The binder covered a mostly helical surface of a CHCH domain-containing protein from Caryophyllales, where exposed hydrophobic side chains lie among lysines and small polar residues. Both the structures and the changes in binding described here came from computation, and none has been tested experimentally.

Target sequence: MAASAVDAVGEPIPTSAVLMASSKHIGLRCHGENVEFLKCKKKDSNPEKCLDKGNQVTRCVFGLLRDLHQRCTKEMDSYVGCMYYHTNEFDLCRKEQQEFEKACPLE

Starting binder, an 84-residue miniprotein: MEDIDELLDKNFDDDLGEFVDEIKKYAKESKLDPKDREILVQELLVLRIQLAIYAPSDEDVDFDDVQKIDKIIEELLKYIKKKQ

A model of the two together, with the target as the first chain:
Amino acid sequence: MAASAVDAVGEPIPTSAVLMASSKHIGLRCHGENVEFLKCKKKDSNPEKCLDKGNQVTRCVFGLLRDLHQRCTKEMDSYVGCMYYHTNEFDLCRKEQQEFEKACPLE
Amino acid sequence: MEDIDELLDKNFDDDLGEFVDEIKKYAKESKLDPKDREILVQELLVLRIQLAIYAPSDEDVDFDDVQKIDKIIEELLKYIKKKQ
Repeated sequence: MAASAVDAVGEPIPTSAVLMASSKHIGLRCHGENVEFLKCKKKDSNPEKCLDKGNQVTRCVFGLLRDLHQRCTKEMDSYVGCMYYHTNEFDLCRKEQQEFEKACPLE
Repeated sequence: MEDIDELLDKNFDDDLGEFVDEIKKYAKESKLDPKDREILVQELLVLRIQLAIYAPSDEDVDFDDVQKIDKIIEELLKYIKKKQ
């Protein structure tokens, strides 16, 4: 996985390809955290005001990405690689998507 | 449960545009001490997550706009690193 920076604890920031490939899993697992963050942003868009909600989102996402990669290493790497090569064009990577979702079903 | 998907679909471009603009404003006005940089990295990461969740399922979102927003995220991350 390509990473351009690391966070405060030394973890790489996920690329858009990683996040796009995992988008359905993220939307399902981290739905509540996303909703709370968006509610906070609608109320006050100042970055300092929603730090706790933002941390809840990223913590959920990082845990999910780690879980997916441990359980579905080959399938995730293949789908992410395809998305990266085709600049996140979902239609060009449907075969890899299907194999990834078979290995790590949506829940 | 709230109908957040309907709200985001209806205002996707406006919400992301506001999010990008607020991050740029914060970065421009900030002294970029270690705390400010941590906040900006967090906000940029959440923005990238939001882009990934909503772009694939929203027919109103232009693929070229998705790529433009992601490029802005990368440029801001580089800007923050240079200020260290």

The binder's second helix ran across target L19, F37, V57 and F62. Its N-terminal loop and first helix lay along the target's V35 to E48 stretch, and its third helix approached the target loop around T87. Each step was built on the current lead, initially the starting design, and compared with it.

## Step 1: positions 77 and 81

L77I/K81W reduced predicted binding. In helix 3, position 77 only grazed target I13 with either side chain, while the tryptophan exchanged the lysine's faint contact with target S4 and A5 for packing against target D7. The pose shifted, and binder D15 lost its salt bridge to target K42. That rearrangement may have outweighed the new packing.

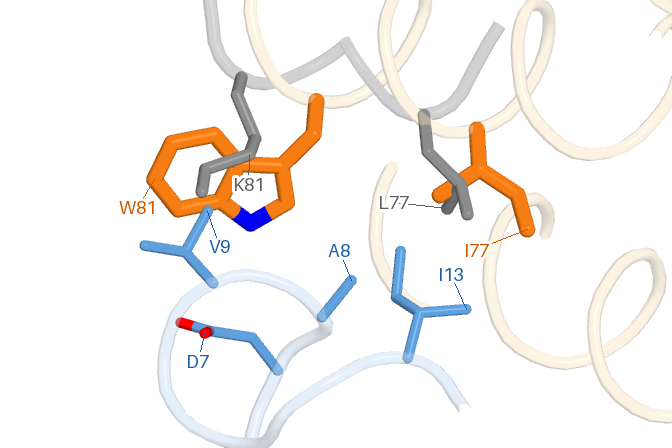
L77I/K81W near target D7, A8, V9 and I13, with the old binder superimposed on the new pose, old side chains gray, new ones orange and target residues blue. Only one of the repeated predictions is pictured each time, with dashes for its possible hydrogen bonds; the text follows the consensus of the predictions, so the two can differ.

## Step 2: positions 48 and 63

With R48I/F63P, predicted binding was greatly reduced. Binder R48 had hydrogen-bonded to the backbone of target P14 and lain against S16 and L19, while binder F63 had rested on target T87 and N88. The variant could not be placed reliably. Isoleucine lacks arginine's polar tip and proline disrupts helices, so either could have been responsible.

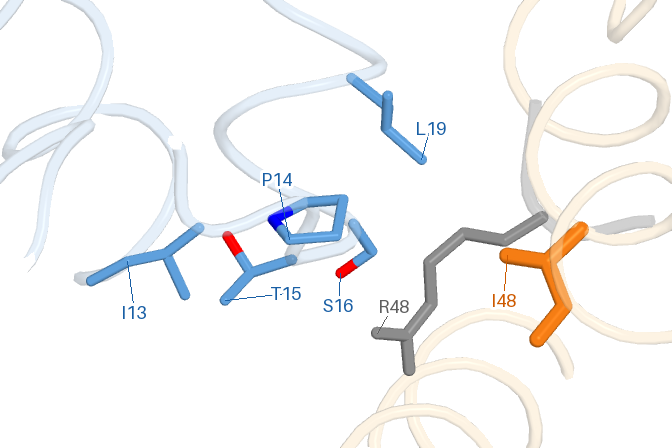
R48I beside target I13, P14, S16 and L19.

## Step 3: positions 50 and 63

Q50L/F63Y left predicted binding essentially unchanged. In helix 2, leucine gave up the glutamine's hydrogen bond to target N34 but fitted against N34, F37 and L38, plausibly a fair exchange at this partly hydrophobic site. The tyrosine contacted target E89 instead of T87 and N88. The starting design remained the current lead.

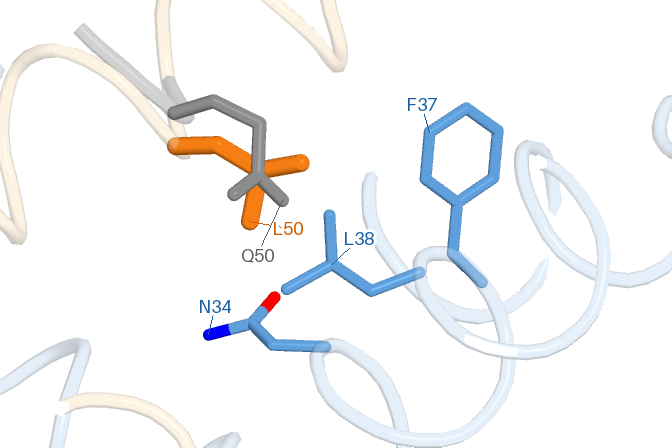
Q50L beside target N34, F37 and L38.

## Step 4: positions 4 and 43

Predicted binding improved with I4L/E43D. In the N-terminal loop, leucine kept the isoleucine's contact with target V35 and also reached H31. The shorter aspartate preserved the salt bridge to target K41 and the contact with P47. Elsewhere, an unfavorable approach of binder D36 to target E48 disappeared, as did binder Y26's hydrogen bond to that glutamate. Broader packing and less repulsion may both have helped, and the pair was carried into the current lead.

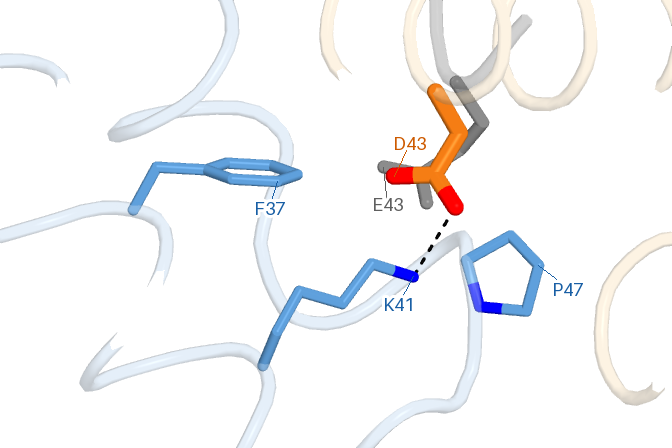
E43D beside target F37, K41 and P47.

## Step 5: positions 50 and 77

Q50L/L77E reduced predicted binding. L50 again lost the hydrogen bond while lying against target N34, F37 and L38, and E77 remained at the fringe of target I13. Since Q50L had been tolerated in step 3, suspicion fell on the glutamate. A charge replacing leucine might unsettle the binder's own packing, though the interface contacts did not establish this.

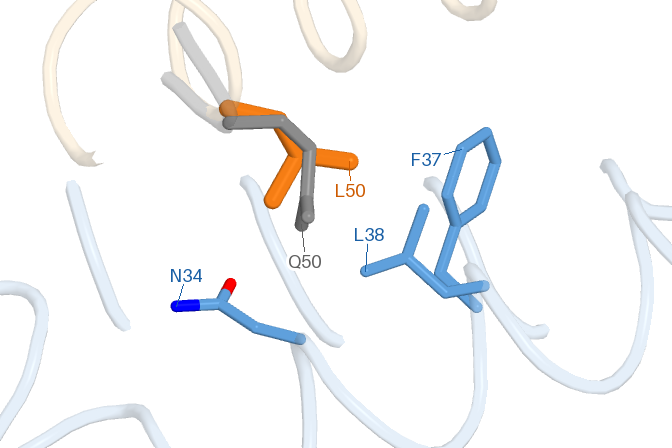
Q50L with target N34, F37 and L38.

## Step 6: positions 19 and 55

Predicted binding was about the same after F19Y/A55Y. In helix 1, tyrosine met target K41 and S45 just as phenylalanine had, with no evident partner for its hydroxyl. At the end of helix 2, Y55 lost the alanine's contact with target M20 and merely brushed F90. Neither substitution was kept.

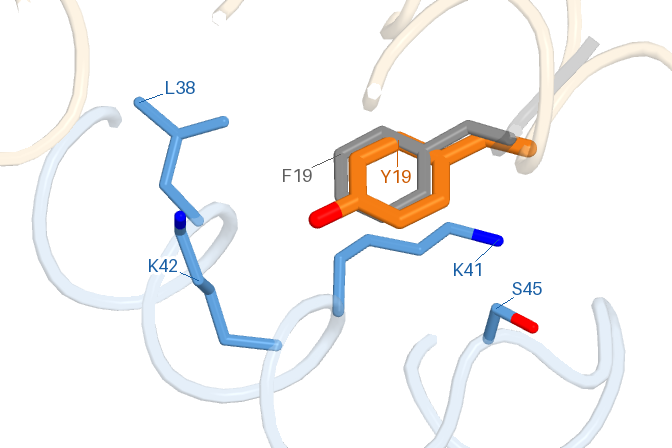
F19Y beside target L38, K41, K42 and S45.

## Step 7: positions 48 and 50

R48K/Q50L made no appreciable difference to predicted binding. Lysine retained the arginine's packing against target S16 and L19 and added a hydrogen bond to S16, while L50 made the same exchange as before at target N34. A long chain with a positive tip appeared adequate at position 48 in this setting, but the current lead stood.

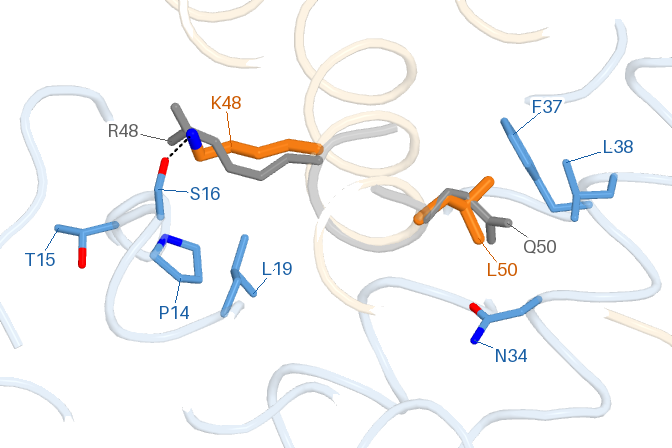
R48K/Q50L with target S16, L19, N34, F37 and L38.

## Step 8: positions 50 and 67

Q50K/Q67N sharply reduced predicted binding. K50 lost the hydrogen bond to target N34 and the contact with F37, keeping only L38. In helix 3, N67 still bonded to the backbone of target T87 but swapped E89 for N88 as its other partner. Because leucine had managed without the hydrogen bond at position 50, the likelier problem was a charge in a hydrophobic setting, although Q67N may have contributed.

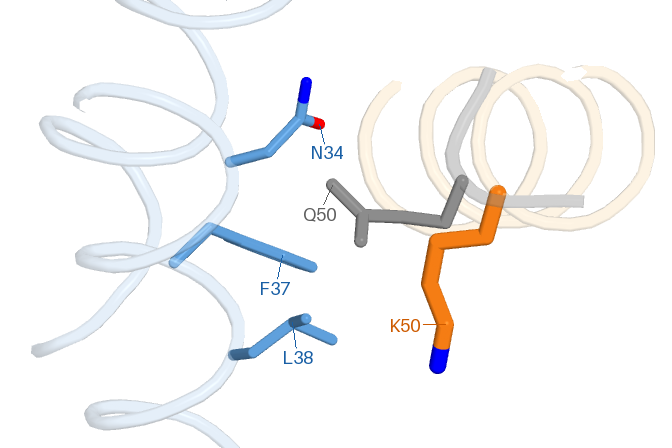
Q50K beside target N34, F37 and L38.

## Step 9: positions 48 and 59

A large reduction in predicted binding followed R48L/E59Y. The arginine had lain along target S16 and L19, whereas E59, in a binder loop, had scarcely reached target R94. No dependable binding geometry emerged for the variant. Together with step 2, this suggested that a branched hydrophobic residue suits position 48 poorly, though neither substitution there was tested alone.

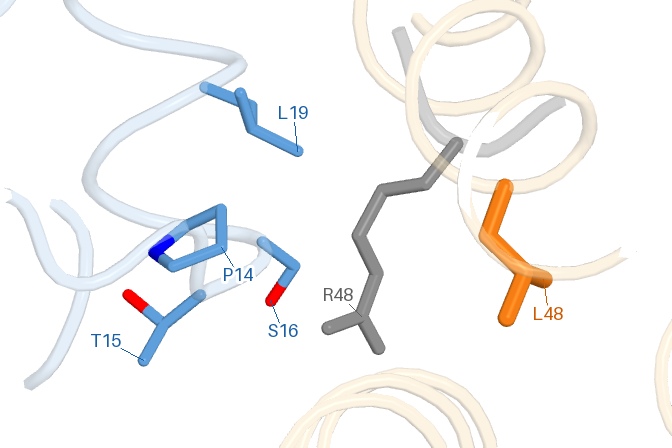
R48L beside target P14, T15, S16 and L19.

## Step 10: positions 41 and 52

V41L/A52F reduced predicted binding. Both enlarged side chains on helix 2. L41 moved from target D7 and I13 to A8, and F52 added target S16 to the alanine's contacts with L19 and M20. Meanwhile binder R48 lost target S16 and binder I49 lost target V57, as might happen if extra bulk kept the helix from seating closely.

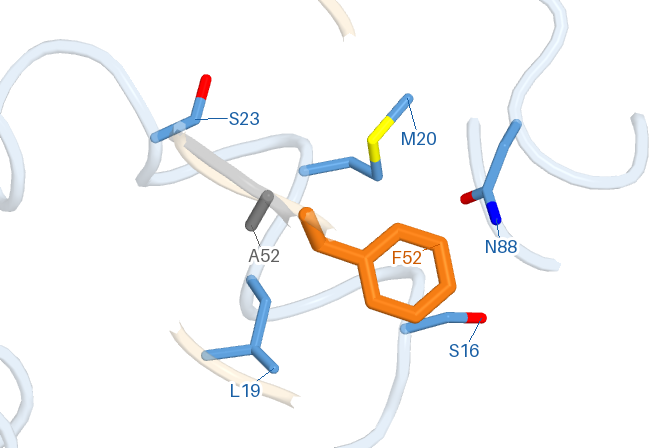
A52F among target S16, L19, M20, S23 and N88.

## Step 11: positions 13 and 19

D13L/F19W greatly improved predicted binding. Binder position 13, in helix 1, had no persistent target contact before or after. The tryptophan kept target K41 and S45 and extended to K42, while binder L7 gained contacts with target K39 and K42 and binder E22 hydrogen-bonded to target S45. A broad indole suits the aliphatic stems of lysines, and may have achieved what tyrosine had not. L13 could also have helped by stabilizing the helix. Both entered the current lead.

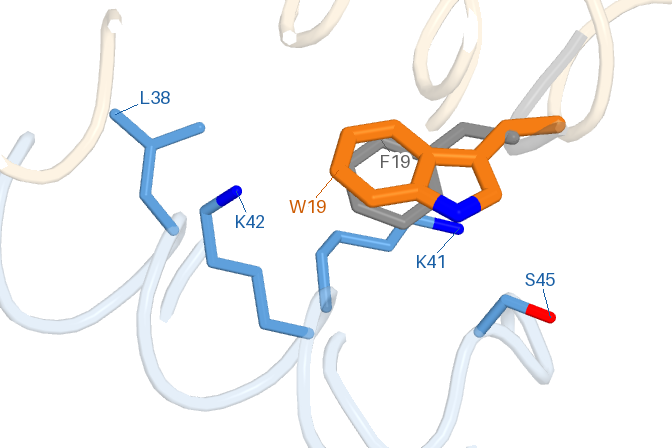
F19W beside target L38, K41, K42 and S45.

## Step 12: positions 4 and 46

Predicted binding was reduced by L4N/V46M. Binder L4 had covered target G27, H31, N34 and V35, but asparagine held none of them consistently. In helix 2, methionine kept the valine's contacts with target F37, G54 and V57 and added T58. Loss of the loop's hydrophobic anchor was the more apparent explanation.

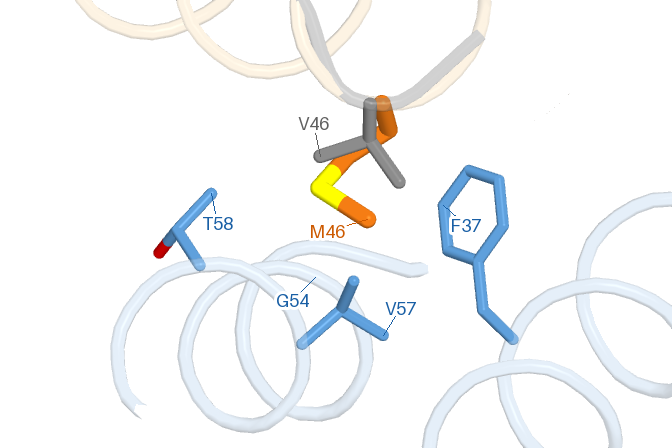
V46M among target F37, G54, V57 and T58.

## Step 13: positions 43 and 48

D43Q/R48K reduced predicted binding substantially. Without its charge, position 43 lost the salt bridge to target K41 and turned up at a different site, against target M20, S23 and N88. K48 no longer had a stable partner, and binder I39 and L40 left target P47. As R48K had been tolerated earlier, the acid at position 43 probably helped hold the binder in register.

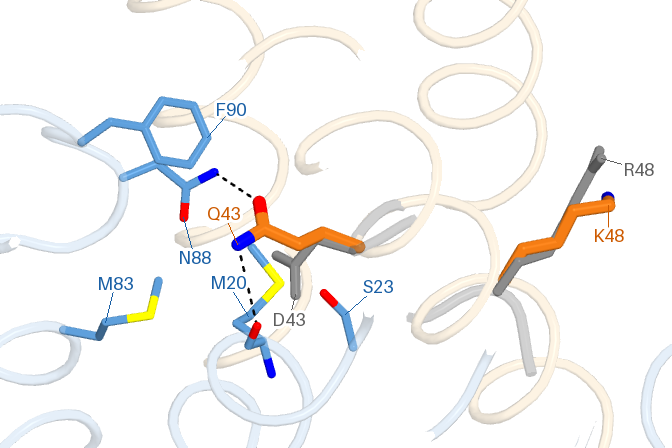
D43Q/R48K with target M20, S23, N88 and F90, the old binder superimposed on the new pose.

## Step 14: positions 51 and 70

L51M/D70N lowered predicted binding. Position 51, in helix 2, stayed at the margin of target M20. In helix 3, D70 had hydrogen-bonded to target S16, whereas N70 made only glancing contact with S16 and N88. A carboxylate is a stronger acceptor than an amide, which may account for the result.

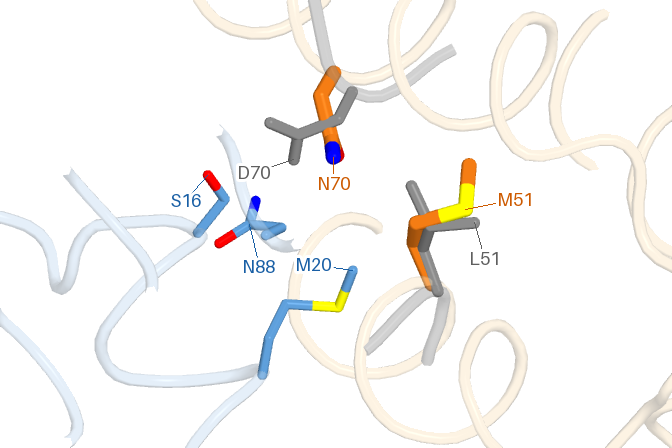
L51M/D70N near target S16, M20 and N88.

## Step 15: positions 7 and 40

After L7M/L40R, predicted binding was effectively unchanged. Methionine filled the leucine's place against target V35, L38, K39 and K42, though the loop's backbone hydrogen bond to K42 was lost. In helix 2, R40 stayed on target P47 and formed a salt bridge with E48, but binder D36 also came close to that glutamate again. These effects may have canceled, and the current lead was retained.

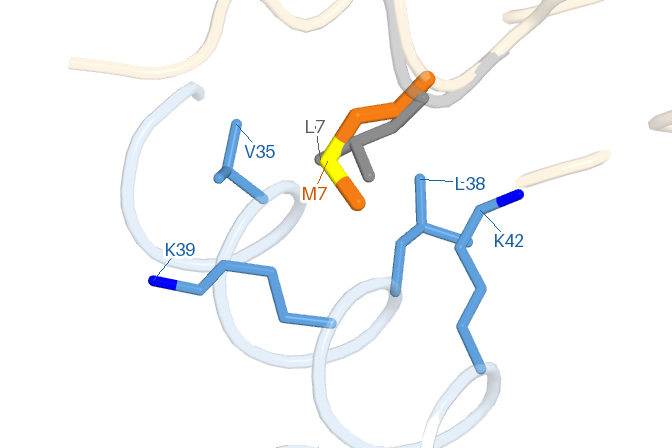
L7M among target V35, L38, K39 and K42.

## Step 16: positions 23 and 38

I23F/E38L left predicted binding much as it was. In helix 1, F23 only skimmed target P47, where isoleucine had packed. In helix 2, L38 traded the glutamate's contact with target A8 for a slight one with V9. Both positions seemed peripheral enough to tolerate the substitutions, which were not retained.

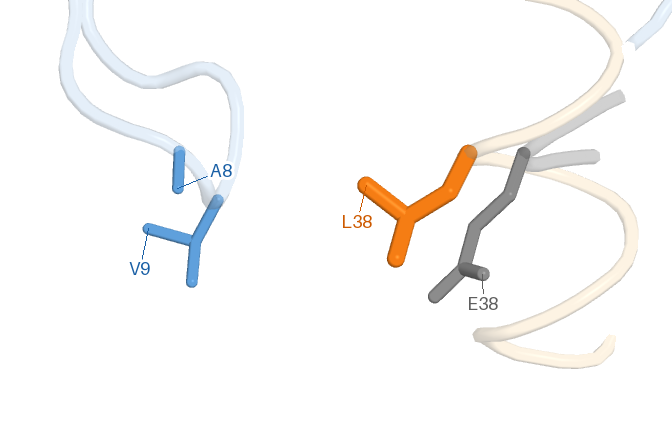
E38L near target A8 and V9.

## Step 17: positions 50 and 56

Q50N/P56A improved predicted binding. The shorter amide kept its hydrogen bond to target N34 and its packing on N34 and L38, while letting go of F37. A56 remained against target F90 but lost the proline's contact with S23. The contacts alone did not explain the gain, though a less flexible amide or a more relaxed end to helix 2 might. This pair joined the current lead.

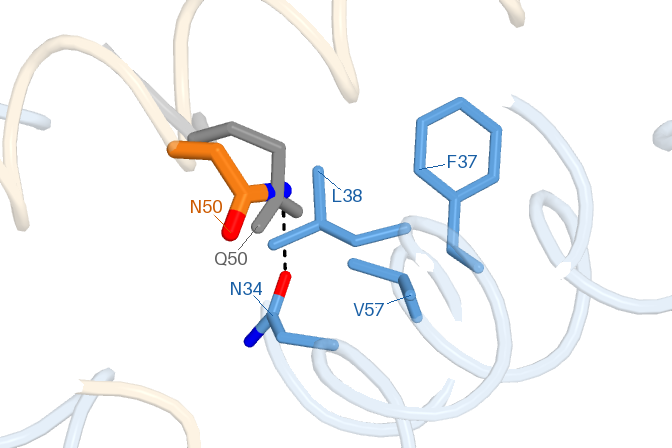
Q50N beside target N34, F37, L38 and V57.

## Step 18: positions 7 and 40

Predicted binding was markedly reduced with L7Q/L40N. Glutamine held none of the leucine's contacts with target V35, L38, K39 and K42, and N40 nearly lost target P47. Binder D3 also lost its hydrogen bond to target H31. Methionine and arginine had been tolerated at these positions, suggesting that both need enough nonpolar surface to pack.

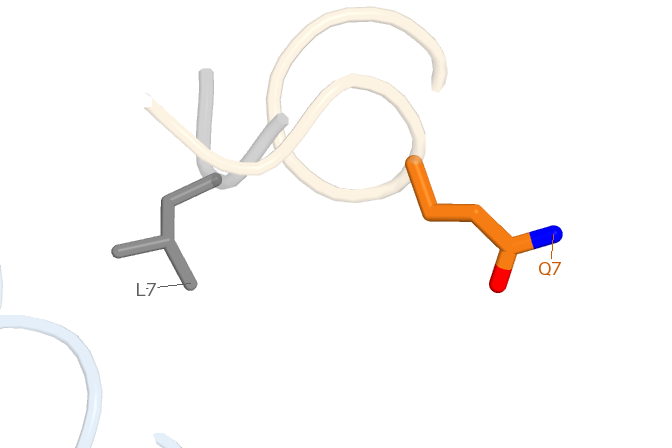
L7Q, with the old binder superimposed on the new pose and no target residue near enough to be drawn.

## The resulting design

The best design, from step 17, carried I4L/D13L/F19W/E43D/Q50N/P56A. Its predicted binding was greatly improved over the start, and its interface was modeled with confidence.

Final sequence: MEDLDELLDKNFLDDLGEWVDEIKKYAKESKLDPKDREILVQDLLVLRINLAIYAASDEDVDFDDVQKIDKIIEELLKYIKKKQ

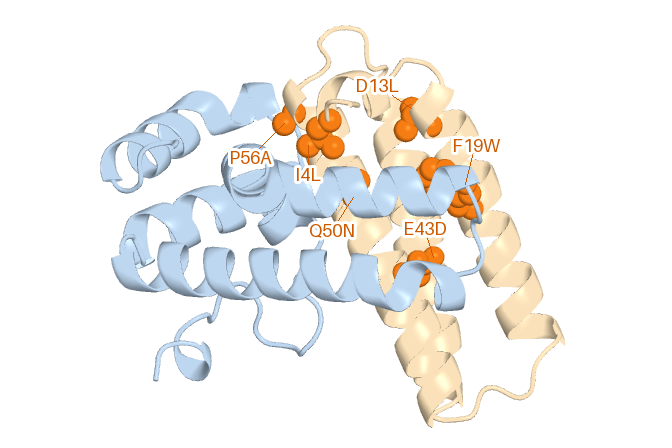
The final complex, with the target pale blue, the binder pale orange and side chains that differ from the start as orange spheres.

## What the target favored

Substitutions came in pairs, so individual preferences remain inferences. The predictions favored hydrophobic anchors in the binder's loop, with leucine at position 4 and leucine or methionine at 7 covering target H31 to K42, and tryptophan at 19 across target K41 and K42. Helix 2 supplied the center of the interface, with L45, V46, I49, A52 and I53 on the target's hydrophobic patch and Q42 hydrogen-bonding to target G54, N55 and T58.

Around that center, the models favored an acid at binder position 43 for target K41, arginine or perhaps lysine at 48, and aspartate at 70 for target S16. Position 50 did best as asparagine, paired with A56, and tolerated glutamine or leucine. They argued against amide side chains at 4, 7 and 40, neutralizing 43 or 70, branched hydrophobic residues at 48, lysine at 50, and added bulk at 41 and 52 together.